Designing a nanobody against a bacterial nucleotidyltransferase

Target nucleotidyltransferase sequence: MASLARAVERLKAALERPKDEFIRDSAIQRFEFTFELAWKTLKTFLELQGLEARSPRAAIRGAFQVGLLPEDPFWLEMLELRNLTNHTYDEALAERIYAELPKALERFQELLRRLEEPA

Starting nanobody, numbered sequentially rather than by an antibody scheme: QVQLVESGGGLVQAGGSLRLSCAASGRGLSIVQLGWFRQAPGKERDIVAAIIVATGVTYYADSVKGRFTISRDNAKNTVYLQMNSLKPEDTAVYYCNAILLDKRTGELTASWGQGTQVTVSS

All structures and binding outcomes here are computational predictions, not measurements.

1. Versus the starting design, Ile99Tyr is predicted to bind far worse. Ile99, in the binder's CDR3 loop, rests against target Phe45, Leu48 and Gln49, whereas the tyrosine variant cannot be placed reliably. The bulky ring probably does not fit. The starting sequence remains the working design.

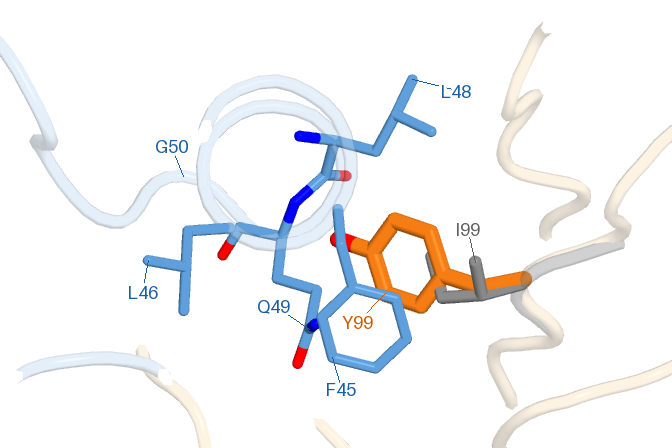
Ile99Tyr is laid onto the earlier pose near target Phe45, Leu48 and Gln49, with the old side chain gray, the new one orange and target residues blue. Dashes in these pictures mark polar contacts in a single prediction; some don't hold up in repeat predictions, and the text doesn't count them.

2. When Leu101Ile is introduced, the modelled complex is tighter. This CDR3 residue stays against target Leu115 but leaves Met1. Meanwhile, binder Thr105 gains a backbone hydrogen bond with target Ala2, and binder Val57 loses contact with target Gly67. Branching nearer the backbone may settle the loop differently while preserving a hydrophobic contact. The change joins the working design.

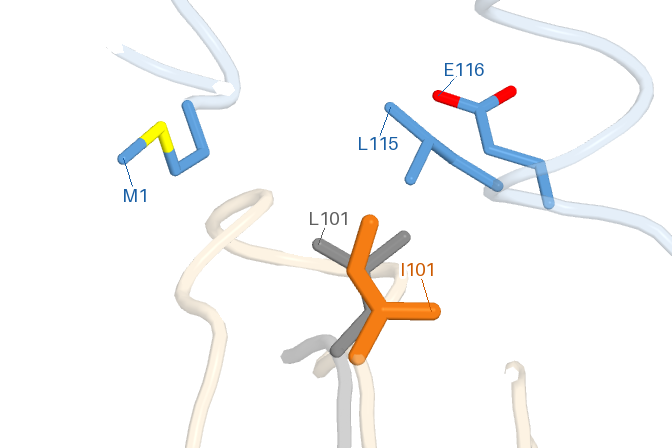
Leu101Ile is shown with target Met1, Leu115 and Glu116.

3. Given Thr109Ser, the model expects essentially unaltered binding. Either residue at this CDR3 position only grazes target Leu48, so threonine's methyl group seems to contribute little. The working design keeps Thr109.

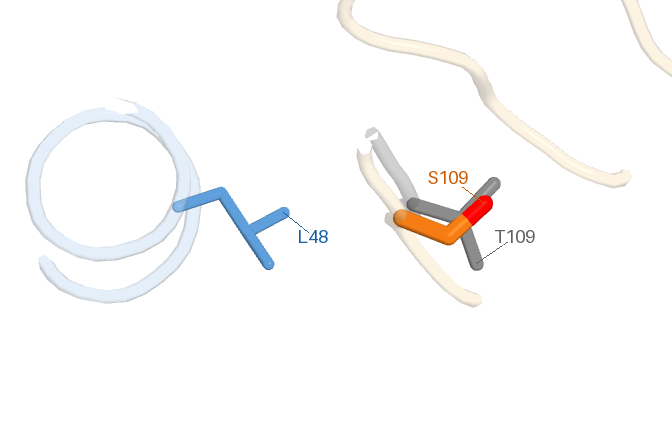
Thr109Ser is shown beside target Leu48.

4. Carrying Gly28Thr/Arg104Ser, the binder is predicted to attach more firmly. Position 28 in CDR1 has no lasting target contact before or after. In CDR3, Arg104 brushes target Ala2, and serine brushes Met1 and Ala2. The backbone of binder Ile31 gains a hydrogen bond to target Glu117, while binder Thr105 loses its bond to Ala2. The benefit may come through loop shape, but neither change can be credited alone. Both are carried forward.

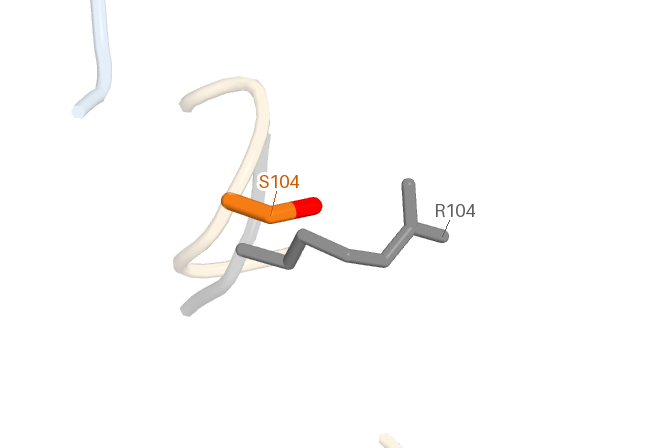
Arg104Ser is shown with no target residue close enough to draw.

5. The Gln33Pro/Val53Ile/Val57Leu variant shows far poorer predicted binding. In the working design, CDR1 Gln33 lies against target Phe45 and hydrogen-bonds to Gln49. In CDR2, Val53 skims target Glu117 and Pro118, and Val57 is again modelled against Gly67. The variant has no dependable placement. Proline cannot supply glutamine's hydrogen bond and restricts the backbone, making it a plausible but unproven cause. None of the changes is kept.

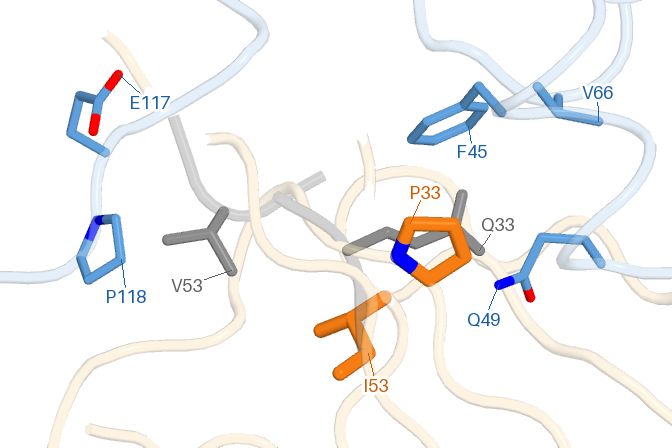
Gln33Pro and Val53Ile are shown with target Phe45, Gln49, Val66, Glu117 and Pro118.

6. In this model, Ser30Gln/Thr105Ala appears to leave the binder much worse at binding. Both positions are peripheral: CDR1 residue 30 grazes target Glu117 either way, and CDR3 residue 105 keeps a faint contact with target Ala2 while leaving Ser3. The cost seems indirect, since binder Ile31 loses its hydrogen bond to Glu117 and binder Val32 comes away from target Phe45. The working design stands.

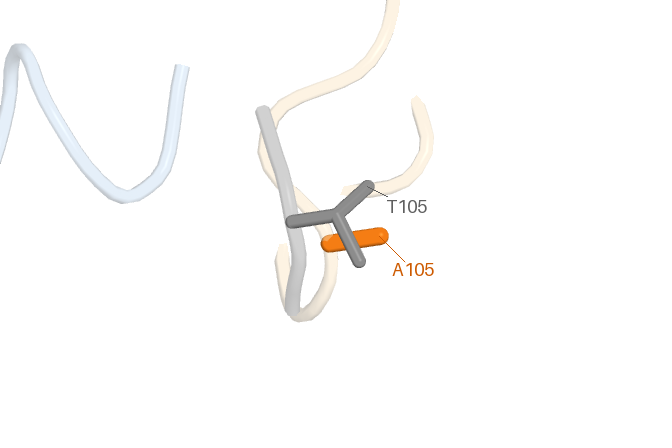
Thr105Ala is shown with no target residue near enough to include.

7. Versus the working design, Ile31Gly/Ile101Gln/Leu108Ile is predicted to bind far worse. Residue 31 loses its hydrogen bond to target Glu117, while residue 101 leaves hydrophobic Leu115 to make a backbone hydrogen bond to that glutamate. In CDR3, residue 108 moves from target Thr44 and Phe45 to Phe45 and Leu48. Binder Val53 gains contact with target Pro118, but binder Ala54 and Thr55 leave target Arg114, and binder Tyr59 loses its hydrogen bond to target Gln65. The losses apparently outweigh the gains, and all three changes are dropped.

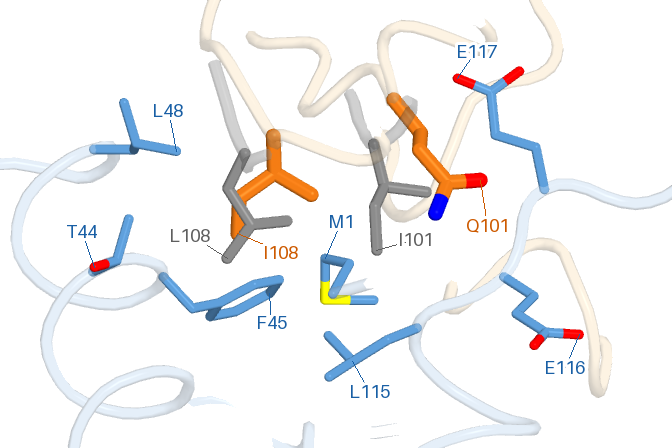
Leu108Ile and Ile101Gln are shown with target Thr44, Phe45, Leu48, Leu115 and Glu117.

8. When Gln33Tyr/Ala54His/Tyr59Ile is introduced, the modelled complex is about as tight as before. Tyr33 preserves the contact with target Phe45 and the hydrogen bond to Gln49, adding another to the Val66 backbone. In CDR2, residue 54 moves from target Arg114 to Arg113, and residue 59 trades Gln65 for Gly67 while keeping Val66. The binder shifts: its Asn97 gains a hydrogen bond to target Gln49, but its Ile31 and Val32 lose their respective contacts with Glu117 and Phe45. These and other exchanges seem to cancel, and the variant is not adopted.

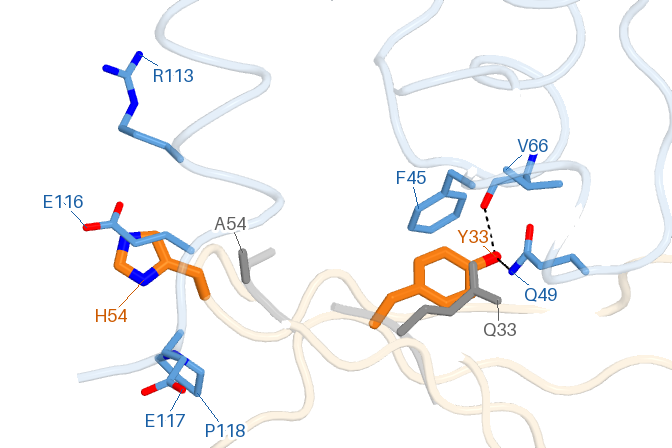
Gln33Tyr and Ala54His are shown with target residues including Phe45, Gln49, Val66 and Arg113.

9. Given Ala54Leu/Leu108Tyr, the model expects greatly diminished binding. Binder Ala54 normally meets target Arg114, and binder Leu108 meets Thr44 and Phe45. With both enlarged, no convincing bound arrangement emerges. Crowding at either site could be responsible, and neither change is kept.

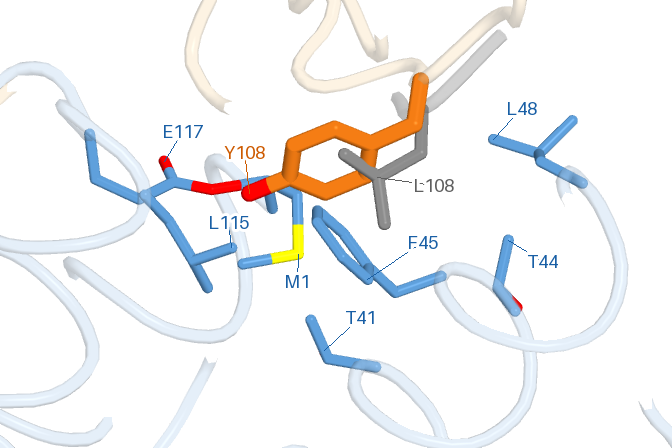
Leu108Tyr is shown with target residues including Thr41, Thr44, Phe45 and Leu48.

10. Carrying Ile52Leu/Asp102Asn/Ala110Pro, the binder is expected to attach more firmly. CDR2 residue 52 keeps target Leu68 and exchanges Gly67 for Phe45. In CDR3, residue 102 has no consistent contact either way, and proline meets target Leu48 as alanine does. Binder Tyr59 loses its hydrogen bond to target Gln65, and binder Ile99 leaves Gln49. Leucine may cover the aromatic ring better and proline may stiffen the loop, though their effects are not separated. All three changes enter the working design.

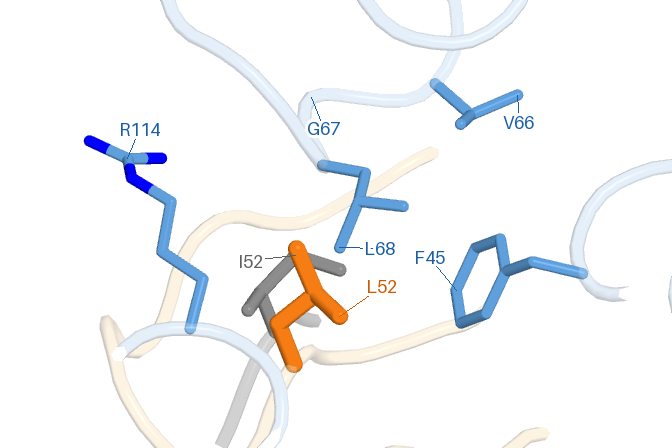
Ile52Leu is shown with target Phe45, Val66, Gly67, Leu68 and Arg114.

11. The Ile99Gly variant shows far poorer computed binding. Glycine removes the side chain that covers target Phe45 and Leu48, and the binder's placement becomes uncertain. Since tyrosine also fares badly, this site appears to need a closely fitting hydrophobic residue. Ile99 stays.

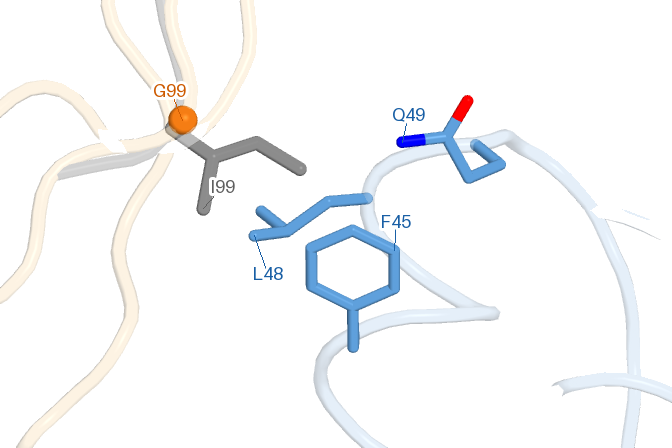
Ile99Gly is shown with target Phe45, Leu48 and Gln49.

12. In this model, Leu108Val appears to make binding much worse. Leucine reaches target Thr44 and Phe45, whereas valine rests on Leu48 instead. A salt bridge that the working design makes between binder Arg27 and target Glu117 also disappears. Hydrophobicity alone seems insufficient without leucine's length and shape, so Leu108 is retained.

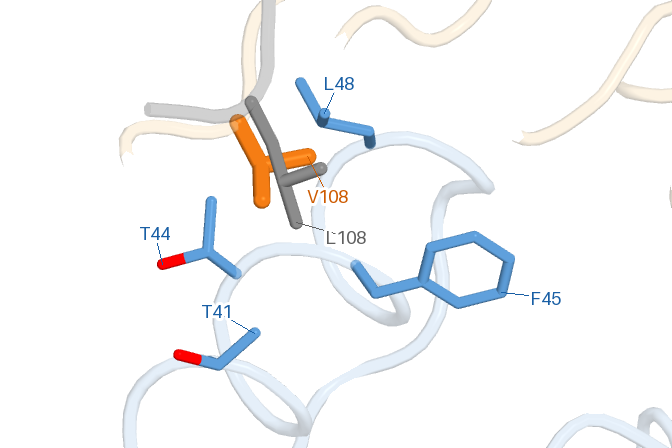
Leu108Val is shown with target Thr41, Thr44, Phe45 and Leu48.

13. Versus the working design, Leu52Glu is predicted to bind far worse. Leucine sits against target Phe45 and Leu68, but the glutamate variant yields no trustworthy complex. Burying a charge against these nonpolar side chains is probably costly. The change is discarded.

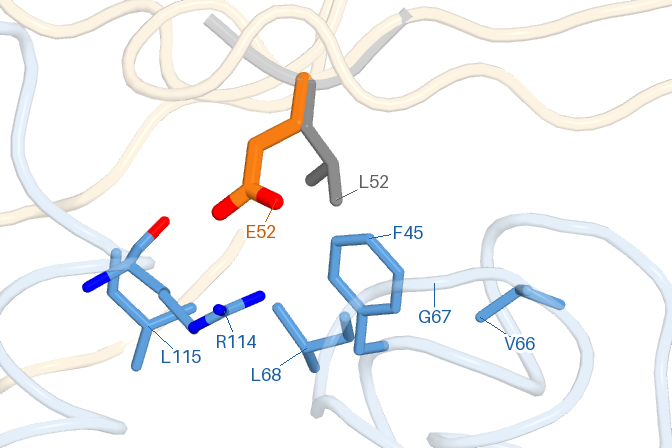
Leu52Glu is laid onto the earlier pose near target Phe45, Leu68, Arg114 and Leu115.

14. When Gln33Asn is introduced, predicted binding is much the same. The shorter amide still contacts target Phe45 and hydrogen-bonds to Gln49, suggesting that these interactions matter more than exact length. The working design keeps Gln33.

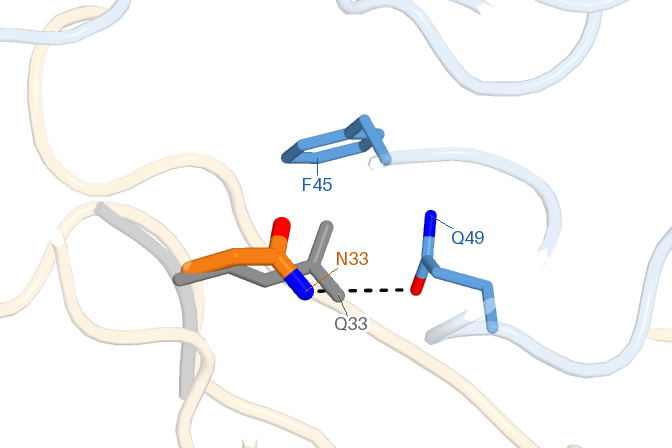
Gln33Asn is shown with target Phe45 and Gln49.

15. Given Ser30Thr/Ile31Ala/Ile99Leu, the model expects sharply diminished binding. Leu99 meets target Phe45 and Leu48 as isoleucine does, but CDR1 lets go of target Glu117: the light touch of residue 30, the backbone hydrogen bond of residue 31 and the Arg27 salt bridge all vanish. This may explain the decline, although a poorer fit at position 99 cannot be excluded. The variant is set aside.

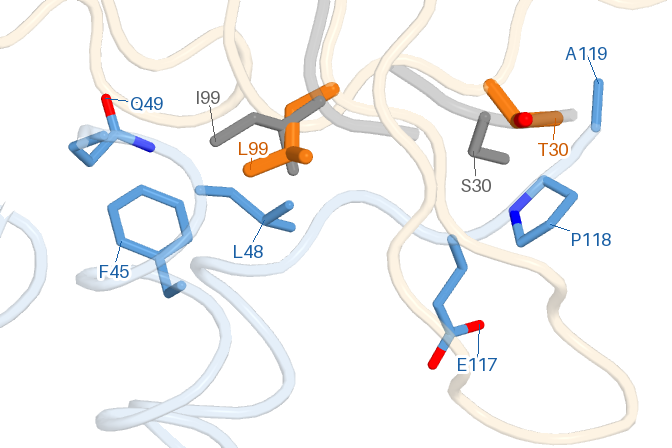
Ile99Leu and Ser30Thr are shown with target residues including Phe45, Leu48 and Glu117.

16. Carrying Thr105Asn/Leu108Thr, the binder is predicted to attach far less firmly. Binder Thr105 only skims target Met1 and Ser3, whereas Leu108 lies against target Thr44 and Phe45. The variant cannot be positioned with confidence. The short, polar threonine at 108 is the likelier cause, given the result with similarly shaped valine. Neither change is kept.

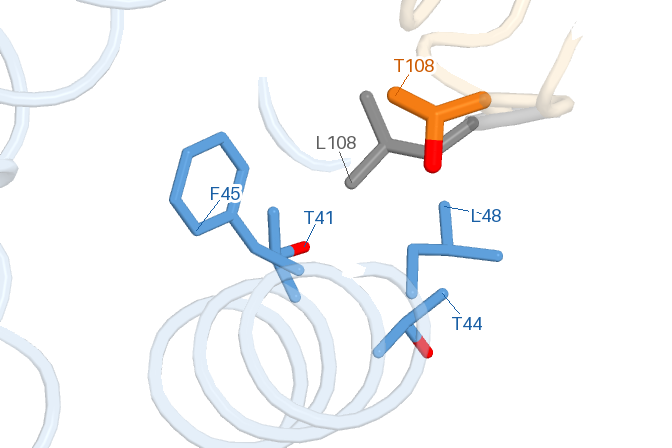
Leu108Thr is laid onto the earlier pose near target Thr41, Thr44, Phe45 and Leu48.

The best design overall is variant 10, which carries Gly28Thr/Ile52Leu/Leu101Ile/Asp102Asn/Arg104Ser/Ala110Pro. It is predicted to bind far better than the start, and its interface is modelled with confidence.

Final sequence: QVQLVESGGGLVQAGGSLRLSCAASGRTLSIVQLGWFRQAPGKERDIVAAILVATGVTYYADSVKGRFTISRDNAKNTVYLQMNSLKPEDTAVYYCNAILINKSTGELTPSWGQGTQVTVSS

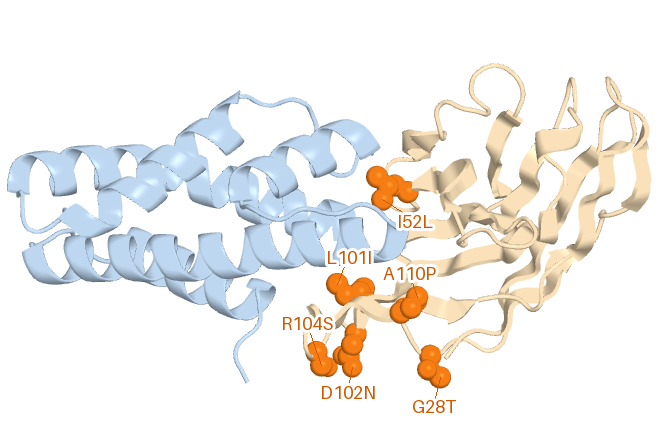
The final complex is shown with the target pale blue, the binder pale orange and side chains that differ from the start as orange spheres.

The predictions favor a close hydrophobic fit around target Phe45, supplied by binder Val32, Leu52, Ile99 and Leu108, with Ile101 against target Leu115 and Pro110 against target Leu48. Shape matters: isoleucine is preferred to leucine at 101, and leucine to valine at 108. Around this core, they favor a hydrogen-bonding side chain at binder position 33 for target Gln49, and a CDR1 loop that holds target Glu117 through Arg27 and the Ile31 backbone. The CDR2 contacts with target Gln65 and Arg114 appear more open to exchange.

The predictions argue against glycine or a bulky ring at binder position 99, a shorter side chain at 108 and a negative charge at 52. Less certainly, because the evidence comes from combined changes, they also discourage proline at 33, a polar residue at 101 and changes that draw CDR1 away from target Glu117.